Nanobody design against a DUF721 domain

The helical site on this DUF721 domain-containing protein, from a candidate division Zixibacteria bacterium, sets aromatic and aliphatic side chains right beside charged ones. A nanobody has to cover the greasy surface while giving the neighboring polar groups partners to replace the water they lose. All structures here are computed, and changes in binding come from a prediction model's rating of each interface, not from measurement.

Target sequence: MAREPEKIGGLIAGYLDKLGFSSRLGKQEAVLHWSEIVGPRIAQETQAVRIDGDTLVVKVTQAAWRQQLSFLKGELLAKLDSKLEKGCIKDIRFI

Starting nanobody: EVQLVESGGGVVQPGGSLRLSCVASRIILSNRIIAWYRQTPGNQRDWLATITPEGFMLYADSVKGRFTVSRDNAKNTVYLQMNSLRPEDTALYYCRDRQDDYWGQGTLVTVSS

In silico complex, binder last:
């Protein structure tokens, strides 16, 4: 549960935001903090793998879950906005 | 015609609890993704909680473990248990079928002394 990248990422993002670099590190925090943001049940079946532009790419372990997770996209984006800078991630692609 | 009907709203003191119900006609809720929202005058509806057919539950951070969504398939009902209520929880509360985008009419919750 303890995630050193989370601590480091959050601290560095705050400093870089003051210097005008916040958008790069903000998006990467979605990848680093996916499990915390979505909870253990969803994290067990998914893996955030990268950022493509403003889109978070998430691998889903079972194809049957891909459709249900797509219906939850709005809720997941709301949780991302709550944890990260609002509007930083604009879409989620499930692969 | 499909209808979702919320009930259980009312007036409660701060720190109190209410349980809202969402009952459906002409659809089986056990197969549906059901979400709860609330709305204050002049504002957009805010998402609160979602429950899926598989039993996944998601919550908005603003309700911080105070609210719990659940489902009783025998009664074709989805519930929102609201604990530790605050004046800012005063709103019109809606349930929504996320798959076919059906909404109820809402039930009013007022939290005041």
């Amino acid at each position: 549960m303890a995630r050193e990248p989370e601590k480091i990422g959050g601290l560095i993002a705050g400093y870089l935001d003051k210097l005008g670099f916040s958008s790069r590190l903000g998006k990467q925090e979605a990848v680093l903090h996916w499990s915390e943001i979505v909870g253990p049940r969803i994290a067990q079946e998914t893996q955030a793998v990268r950022i493509d532009g403003d889109t978070l790419v998430v691998k889903v372990t079972q194809a049957a879950w891909r459709q249900q997770l797509s219906f939850l996209k709005g809720e997941l984006l709301a949780k991302l906005d709550s944890k990260l800078e609002k509007g930083c991630i604009k879409d989620i692609r499930f692969i | 015609e499909v209808q979702l009907v919320e009930s259980g709203g009312g007036v409660v003191q701060p720190g109190g609890s209410l349980r809202l119900s969402c009952v459906a006609s002409r659809i089986i809720l056990s197969n549906r993704i059901i979400a709860w929202y609330r709305q204050t005058p002049g504002n957009q509806r805010d998402w609160l909680a979602t429950i899926t057919p598989e039993g996944f539950m998601l919550y908005a951070d603003s309700v911080k473990g105070r609210f719990t969504v659940s489902r009783d398939n025998a009664k074709n009902t989805v519930y929102l248990q609201m604990n530790s209520l605050r004046p800012e929880d005063t709103a019109l509360y809606y349930c929504r079928d996320r798959q076919d985008d059906y909404w109820g009419q809402g039930t009013l919750v007022t939290v005041s002394s």

Numbering runs sequentially along each chain, without an antibody scheme. Each variant is built on and compared with the reference, the best design up to that point.

Methionine in place of the binder's Phe56 (CDR2), with histidine in place of Arg98 (CDR3), is expected to reduce affinity. In the starting design, Phe56 rests against the target's Arg41 and Trp65, while Arg98 forms a salt bridge with Glu75 and a hydrogen bond to the backbone of Phe71. The variant cannot be placed reliably. Losing the flat ring or the long cation could each be responsible.

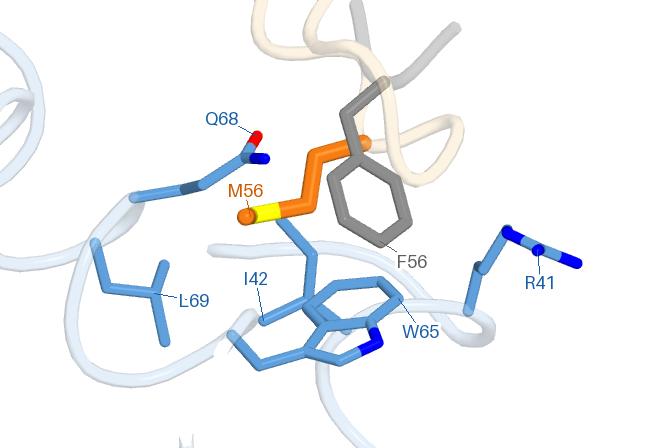
Methionine in place of Phe56 near the target's Arg41, Ile42 and Trp65, with the old side chain gray, the new one orange and target residues blue. These views use one predicted model apiece and draw its polar contacts as dashes; the discussion ignores those that don't recur across predictions.

With tyrosine in place of Gln99 in CDR3, the nanobody ranks lower. The glutamine lies against the target's Phe71, and the tyrosine variant has no dependable binding geometry. A second ring might seem a natural partner for phenylalanine, but it may be too bulky or rigid here.

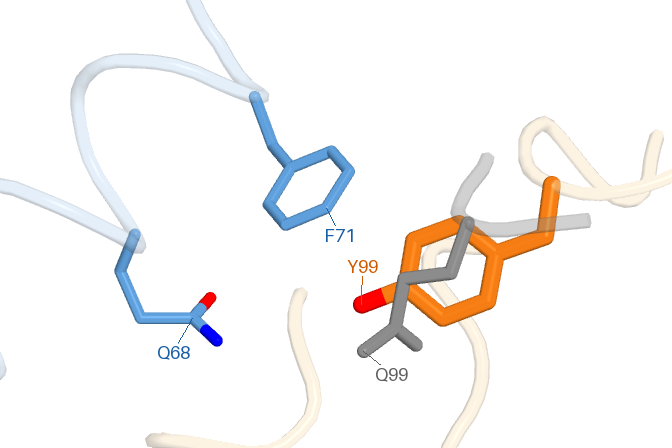
Tyrosine in place of Gln99, with the target's Gln68 and Phe71.

Valine in place of Thr50 and asparagine in place of Thr52, both in CDR2, leave predicted affinity about level. Val50 still touches the target's Leu72 but lacks the hydroxyl that bonded to Glu75. Asn52 trades contact with Leu72 for a hydrogen bond to Gln68. Nearby, the binder's Ile33 gains Leu72, Pro53 settles against Gln68, and Leu58 exchanges Leu72 for Lys79. Gains and losses seem to cancel, and the reference stays.

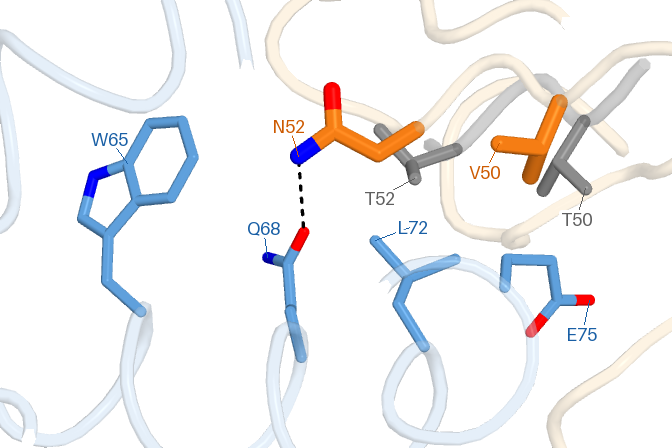
Valine in place of Thr50 and asparagine in place of Thr52, with the target's Trp65, Gln68, Leu72 and Glu75.

Serine in place of Thr52 and leucine in place of Pro53 give a better predicted binder. The smaller Ser52 leaves the target's Leu72 and only grazes Gln68. Pro53 hardly reached Gln68, whereas Leu53 hydrogen-bonds to it through the backbone. Replacing proline frees a backbone NH and loosens the loop, which may help, though neither mutation is isolated. Both enter the new reference.

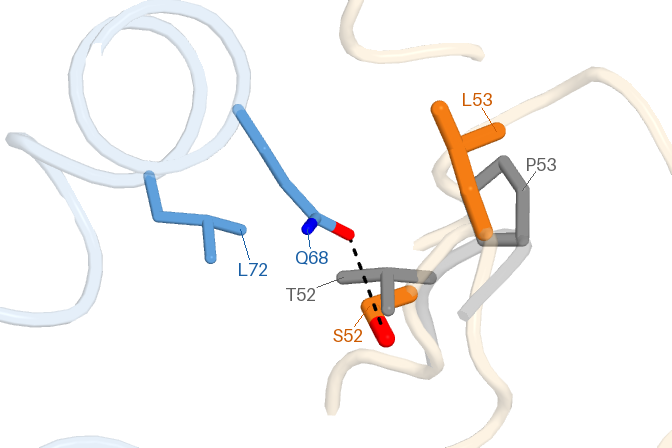
Serine in place of Thr52 and leucine in place of Pro53, with the target's Gln68 and Leu72.

Asparagine in place of Arg98 is strongly disfavored by the calculation. The arginine lies along the target's Glu75, pairs with its charge and bonds to the Phe71 backbone. With the shorter, neutral amide, no convincing complex emerges, suggesting that this reference relies on arginine's reach or charge.

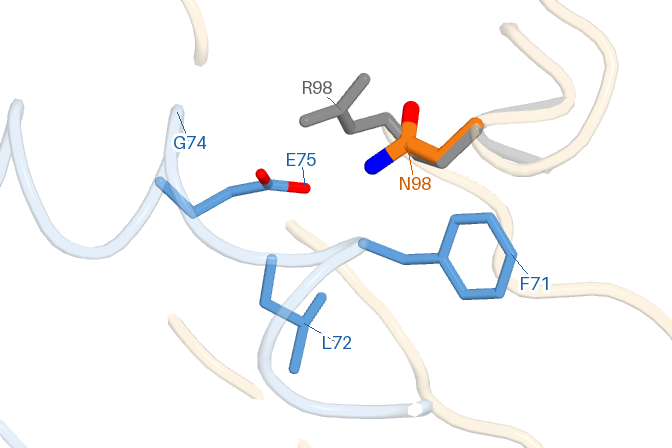
Asparagine in place of Arg98, with the target's Phe71, Leu72, Gly74 and Glu75.

A variant with arginine in place of Thr50 and glutamate in place of Phe56 ranks far lower. In the reference, Thr50 hydrogen-bonds to the target's Glu75, and Phe56 is surrounded by Arg41, Ile42, Trp65 and Leu72. Each new charge has an opposite charge nearby, yet the model finds no reliable fit. Arginine may crowd a small site, and glutamate would be costly to bury among mostly nonpolar neighbors.

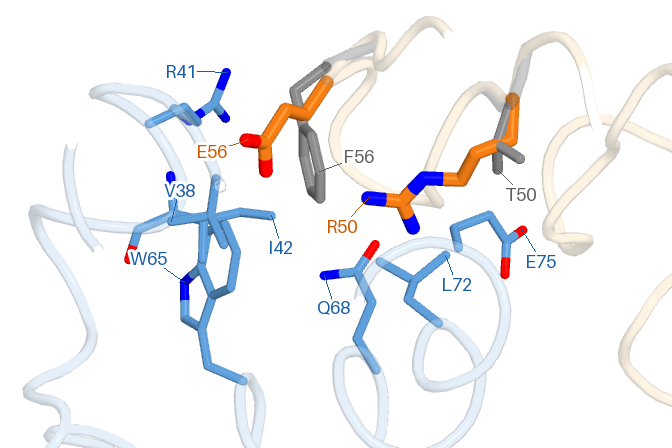
Arginine in place of Thr50 and glutamate in place of Phe56, with the target's Arg41, Ile42, Trp65, Leu72 and Glu75.

Leucine in place of Arg98 and valine in place of Gln99 are expected to reduce affinity sharply. The placement of the nanobody becomes uncertain. Valine might still cover the target's Phe71 as glutamine did, but leucine's side chain cannot hydrogen-bond to Glu75 or the Phe71 backbone, a plausible source of the loss.

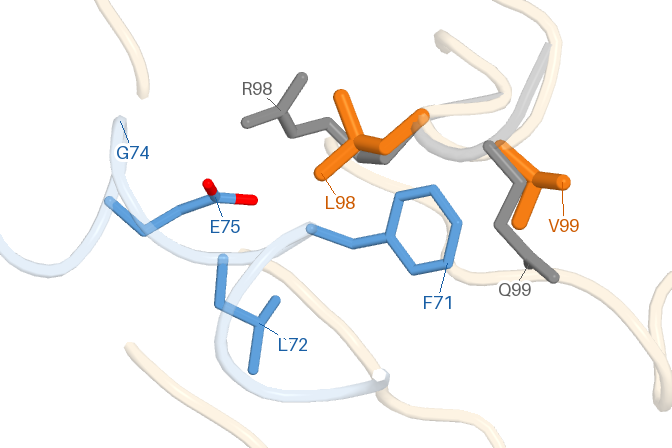
Leucine in place of Arg98 and valine in place of Gln99, with the target's Phe71, Leu72 and Glu75.

Glutamine in place of Phe56 plus aspartate in place of Gln99 is much inferior by the score. No trustworthy arrangement remains to inspect. The first mutation puts a polar amide where a ring met the target's Ile42, Trp65 and Leu72, and the second puts a short anion beside Phe71. Either could suit nonpolar surface poorly.

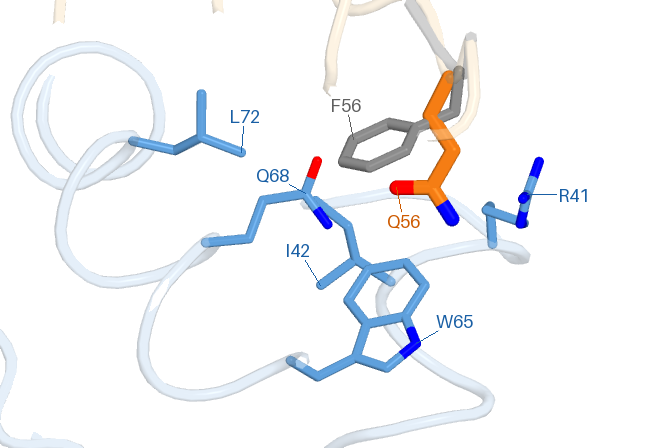
Glutamine in place of Phe56, with the target's Arg41, Ile42, Trp65 and Leu72.

Isoleucine in place of Phe56 and tyrosine in place of Leu58 make a far poorer predicted binder. Both original CDR2 residues touch the target's Ile42, and the variant has no well-defined position. The pair stays largely hydrophobic but moves the ring along the strand, so shape probably matters as well as greasiness.

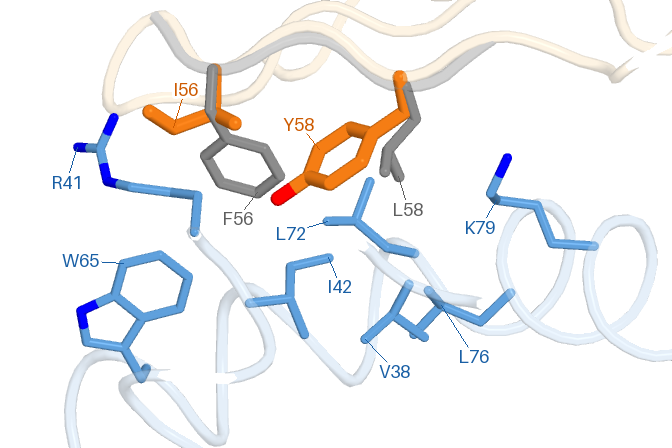
Isoleucine in place of Phe56 and tyrosine in place of Leu58, with the target's Ile42, Trp65, Leu72 and Leu76.

Putting serine in place of Glu54 and serine in place of Phe56 drops the design far down the ranking. Glu54 in CDR2 forms a salt bridge with the target's Arg41, which Phe56 also touches. Two small hydroxyl side chains supply neither the charge nor the broad surface, which may be why the complex is left unresolved.

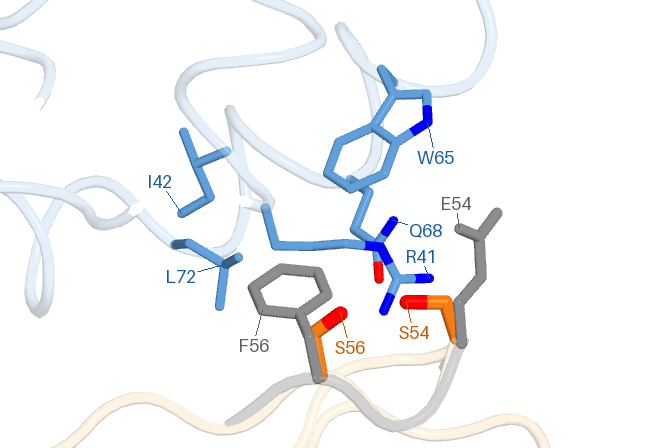
Serines in place of Glu54 and Phe56, with the target's Arg41, Ile42 and Trp65.

The calculation heavily disfavors aspartate in place of Ser52 combined with proline in place of Tyr59. The reference's Ser52 only brushes the target's Gln68, while Tyr59 in CDR2 makes a backbone hydrogen bond to Lys79. The variant is not docked with any certainty. Proline could distort that backbone, and aspartate brings a charge close to nonpolar surface.

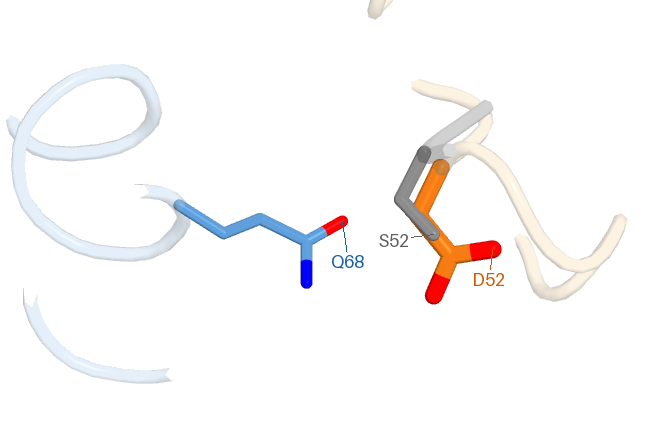
Aspartate in place of Ser52, with the target's Gln68.

Isoleucine in place of Ser52 together with valine in place of Leu58 is far inferior by the score. One mutation adds bulk where serine scarcely meets the target's Gln68, and the other shortens the side chain that reaches Ile42. Without a reliable model of the complex, their effects cannot be separated.

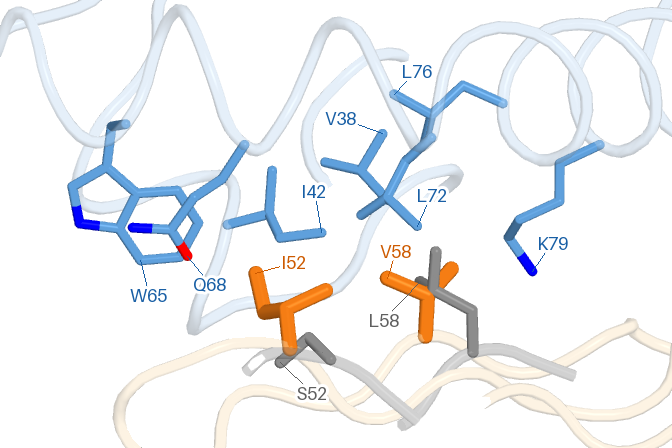
Isoleucine in place of Ser52 and valine in place of Leu58, with the target's Ile42, Trp65, Gln68 and Leu72.

Predicted affinity falls steeply with tyrosine in place of Ile33 and asparagine in place of Leu53. Ile33 in CDR1 sits against the target's Phe71, and Leu53 bonds to Gln68 through its backbone. The variant finds no clear binding mode. Asparagine could in principle keep a backbone bond, so crowding by the tyrosine is a reasonable but unproven explanation.

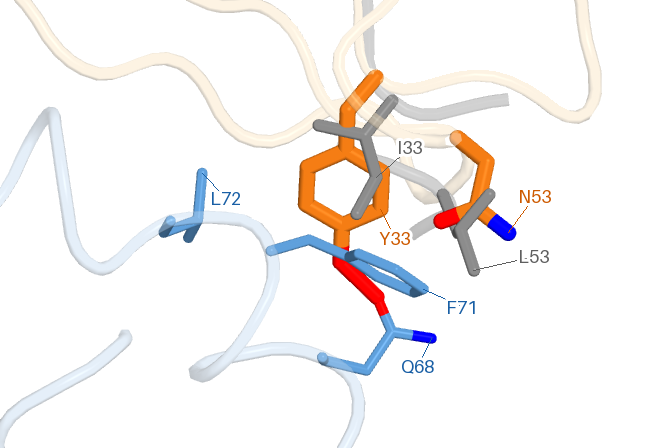
Tyrosine in place of Ile33 and asparagine in place of Leu53, with the target's Gln68, Phe71 and Leu72.

Aspartate in place of Glu54, with asparagine in place of Arg98, is expected to enhance affinity. The shorter Asp54 keeps the salt bridge to the target's Arg41. Asn98 preserves the bond to the Phe71 backbone and meets Glu75 with a hydrogen bond instead of a salt bridge. Elsewhere, the binder's Phe56 loses touch with Leu72, and framework residue Asp61 no longer rests against Ser82. Asn98 alone ranked far lower on the same reference, so its effect depends on the residue at 54, for reasons the contacts do not reveal. This variant becomes the reference.

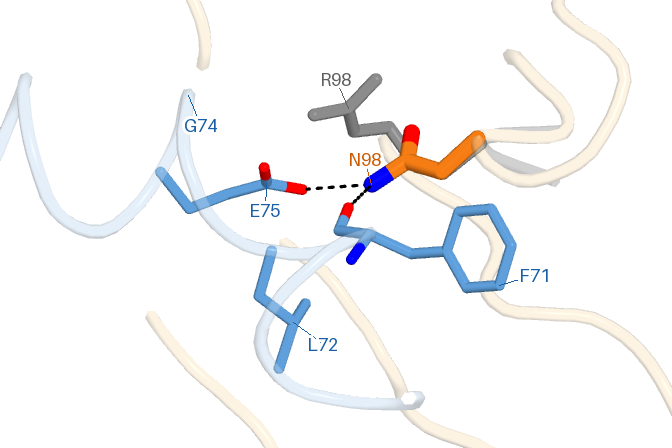
Asparagine in place of Arg98, with the target's Phe71, Leu72, Gly74 and Glu75.

Threonine in place of Leu53 and lysine in place of Tyr59 yield a much poorer predicted binder. The original residues bond through their backbones to the target's Gln68 and Lys79, respectively, and the variant's placement is unreliable. Branched threonine may alter the loop, or the new lysine may be repelled by Lys79.

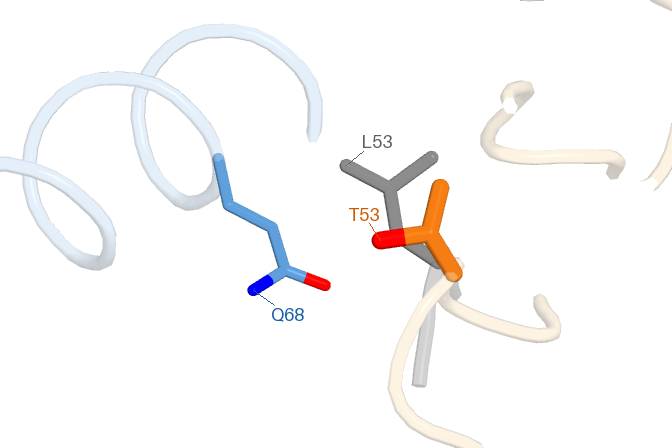
Threonine in place of Leu53, with the target's Gln68.

Isoleucine in place of Ser52, by itself, ranks higher. Ser52 hydrogen-bonds to the target's Gln68 in this reference, whereas Ile52 nestles against Trp65 and Leu72. The binder's Asp61 regains its packing with Ser82, and Phe56 loses Ile42. Covering nonpolar surface appears to be worth more than the serine's bond. The earlier poor result with Ile52 may therefore reflect Val58 or the different residues then at 54 and 98. The mutation is kept.

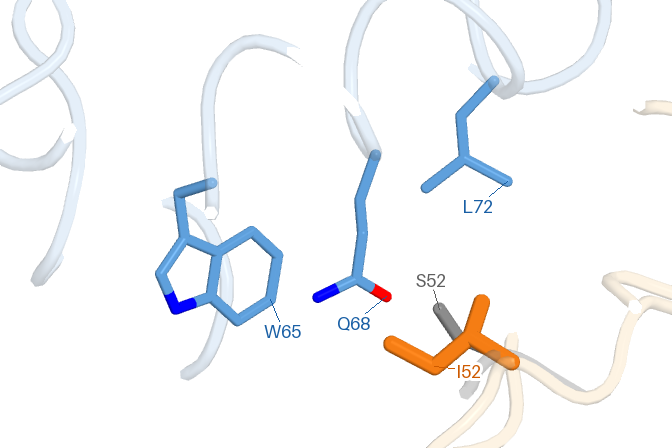
Isoleucine in place of Ser52, with the target's Trp65, Gln68 and Leu72.

That variant is the best overall, carrying Ile52, Leu53, Asp54 and Asn98. It ranks far above the starting design, and its predicted interface is moderately confident.

Final nanobody: EVQLVESGGGVVQPGGSLRLSCVASRIILSNRIIAWYRQTPGNQRDWLATIILDGFMLYADSVKGRFTVSRDNAKNTVYLQMNSLRPEDTALYYCRDNQDDYWGQGTLVTVSS

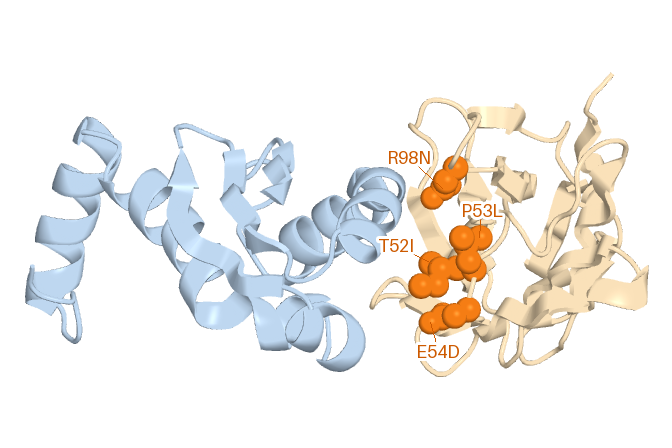
The final complex, with the target pale blue, the binder pale orange and side chains that differ from the start as orange spheres.

The predictions favor nonpolar cover for the middle of this site: binder Ile52 on the target's Trp65 and Leu72, Leu58 on Ile42 and Leu72, and Ile33 and Gln99 on Phe71. Phe56 belongs beside Arg41, since every variant replacing it ranks lower, though always with a second mutation. Around that center, the favored design offers Arg41 an acid at 54 and gives Glu75 hydrogen-bonding partners at 50 and 98, with Asn98 favored only alongside Asp54. Leu53 is preferred to proline as part of a pair. The Tyr59 backbone bonds to Lys79, while two untested framework residues complete the interface: Trp47 against Glu75, Ala78 and Lys79, and Asp61 with Lys79, Ser82 and Lys83. The calculations argue against tyrosine at 99 and, on evidence from paired mutations, against tyrosine at 33, a nonpolar residue at 98, new charges at 50, 52 or 56, and replacing Leu58 or Tyr59.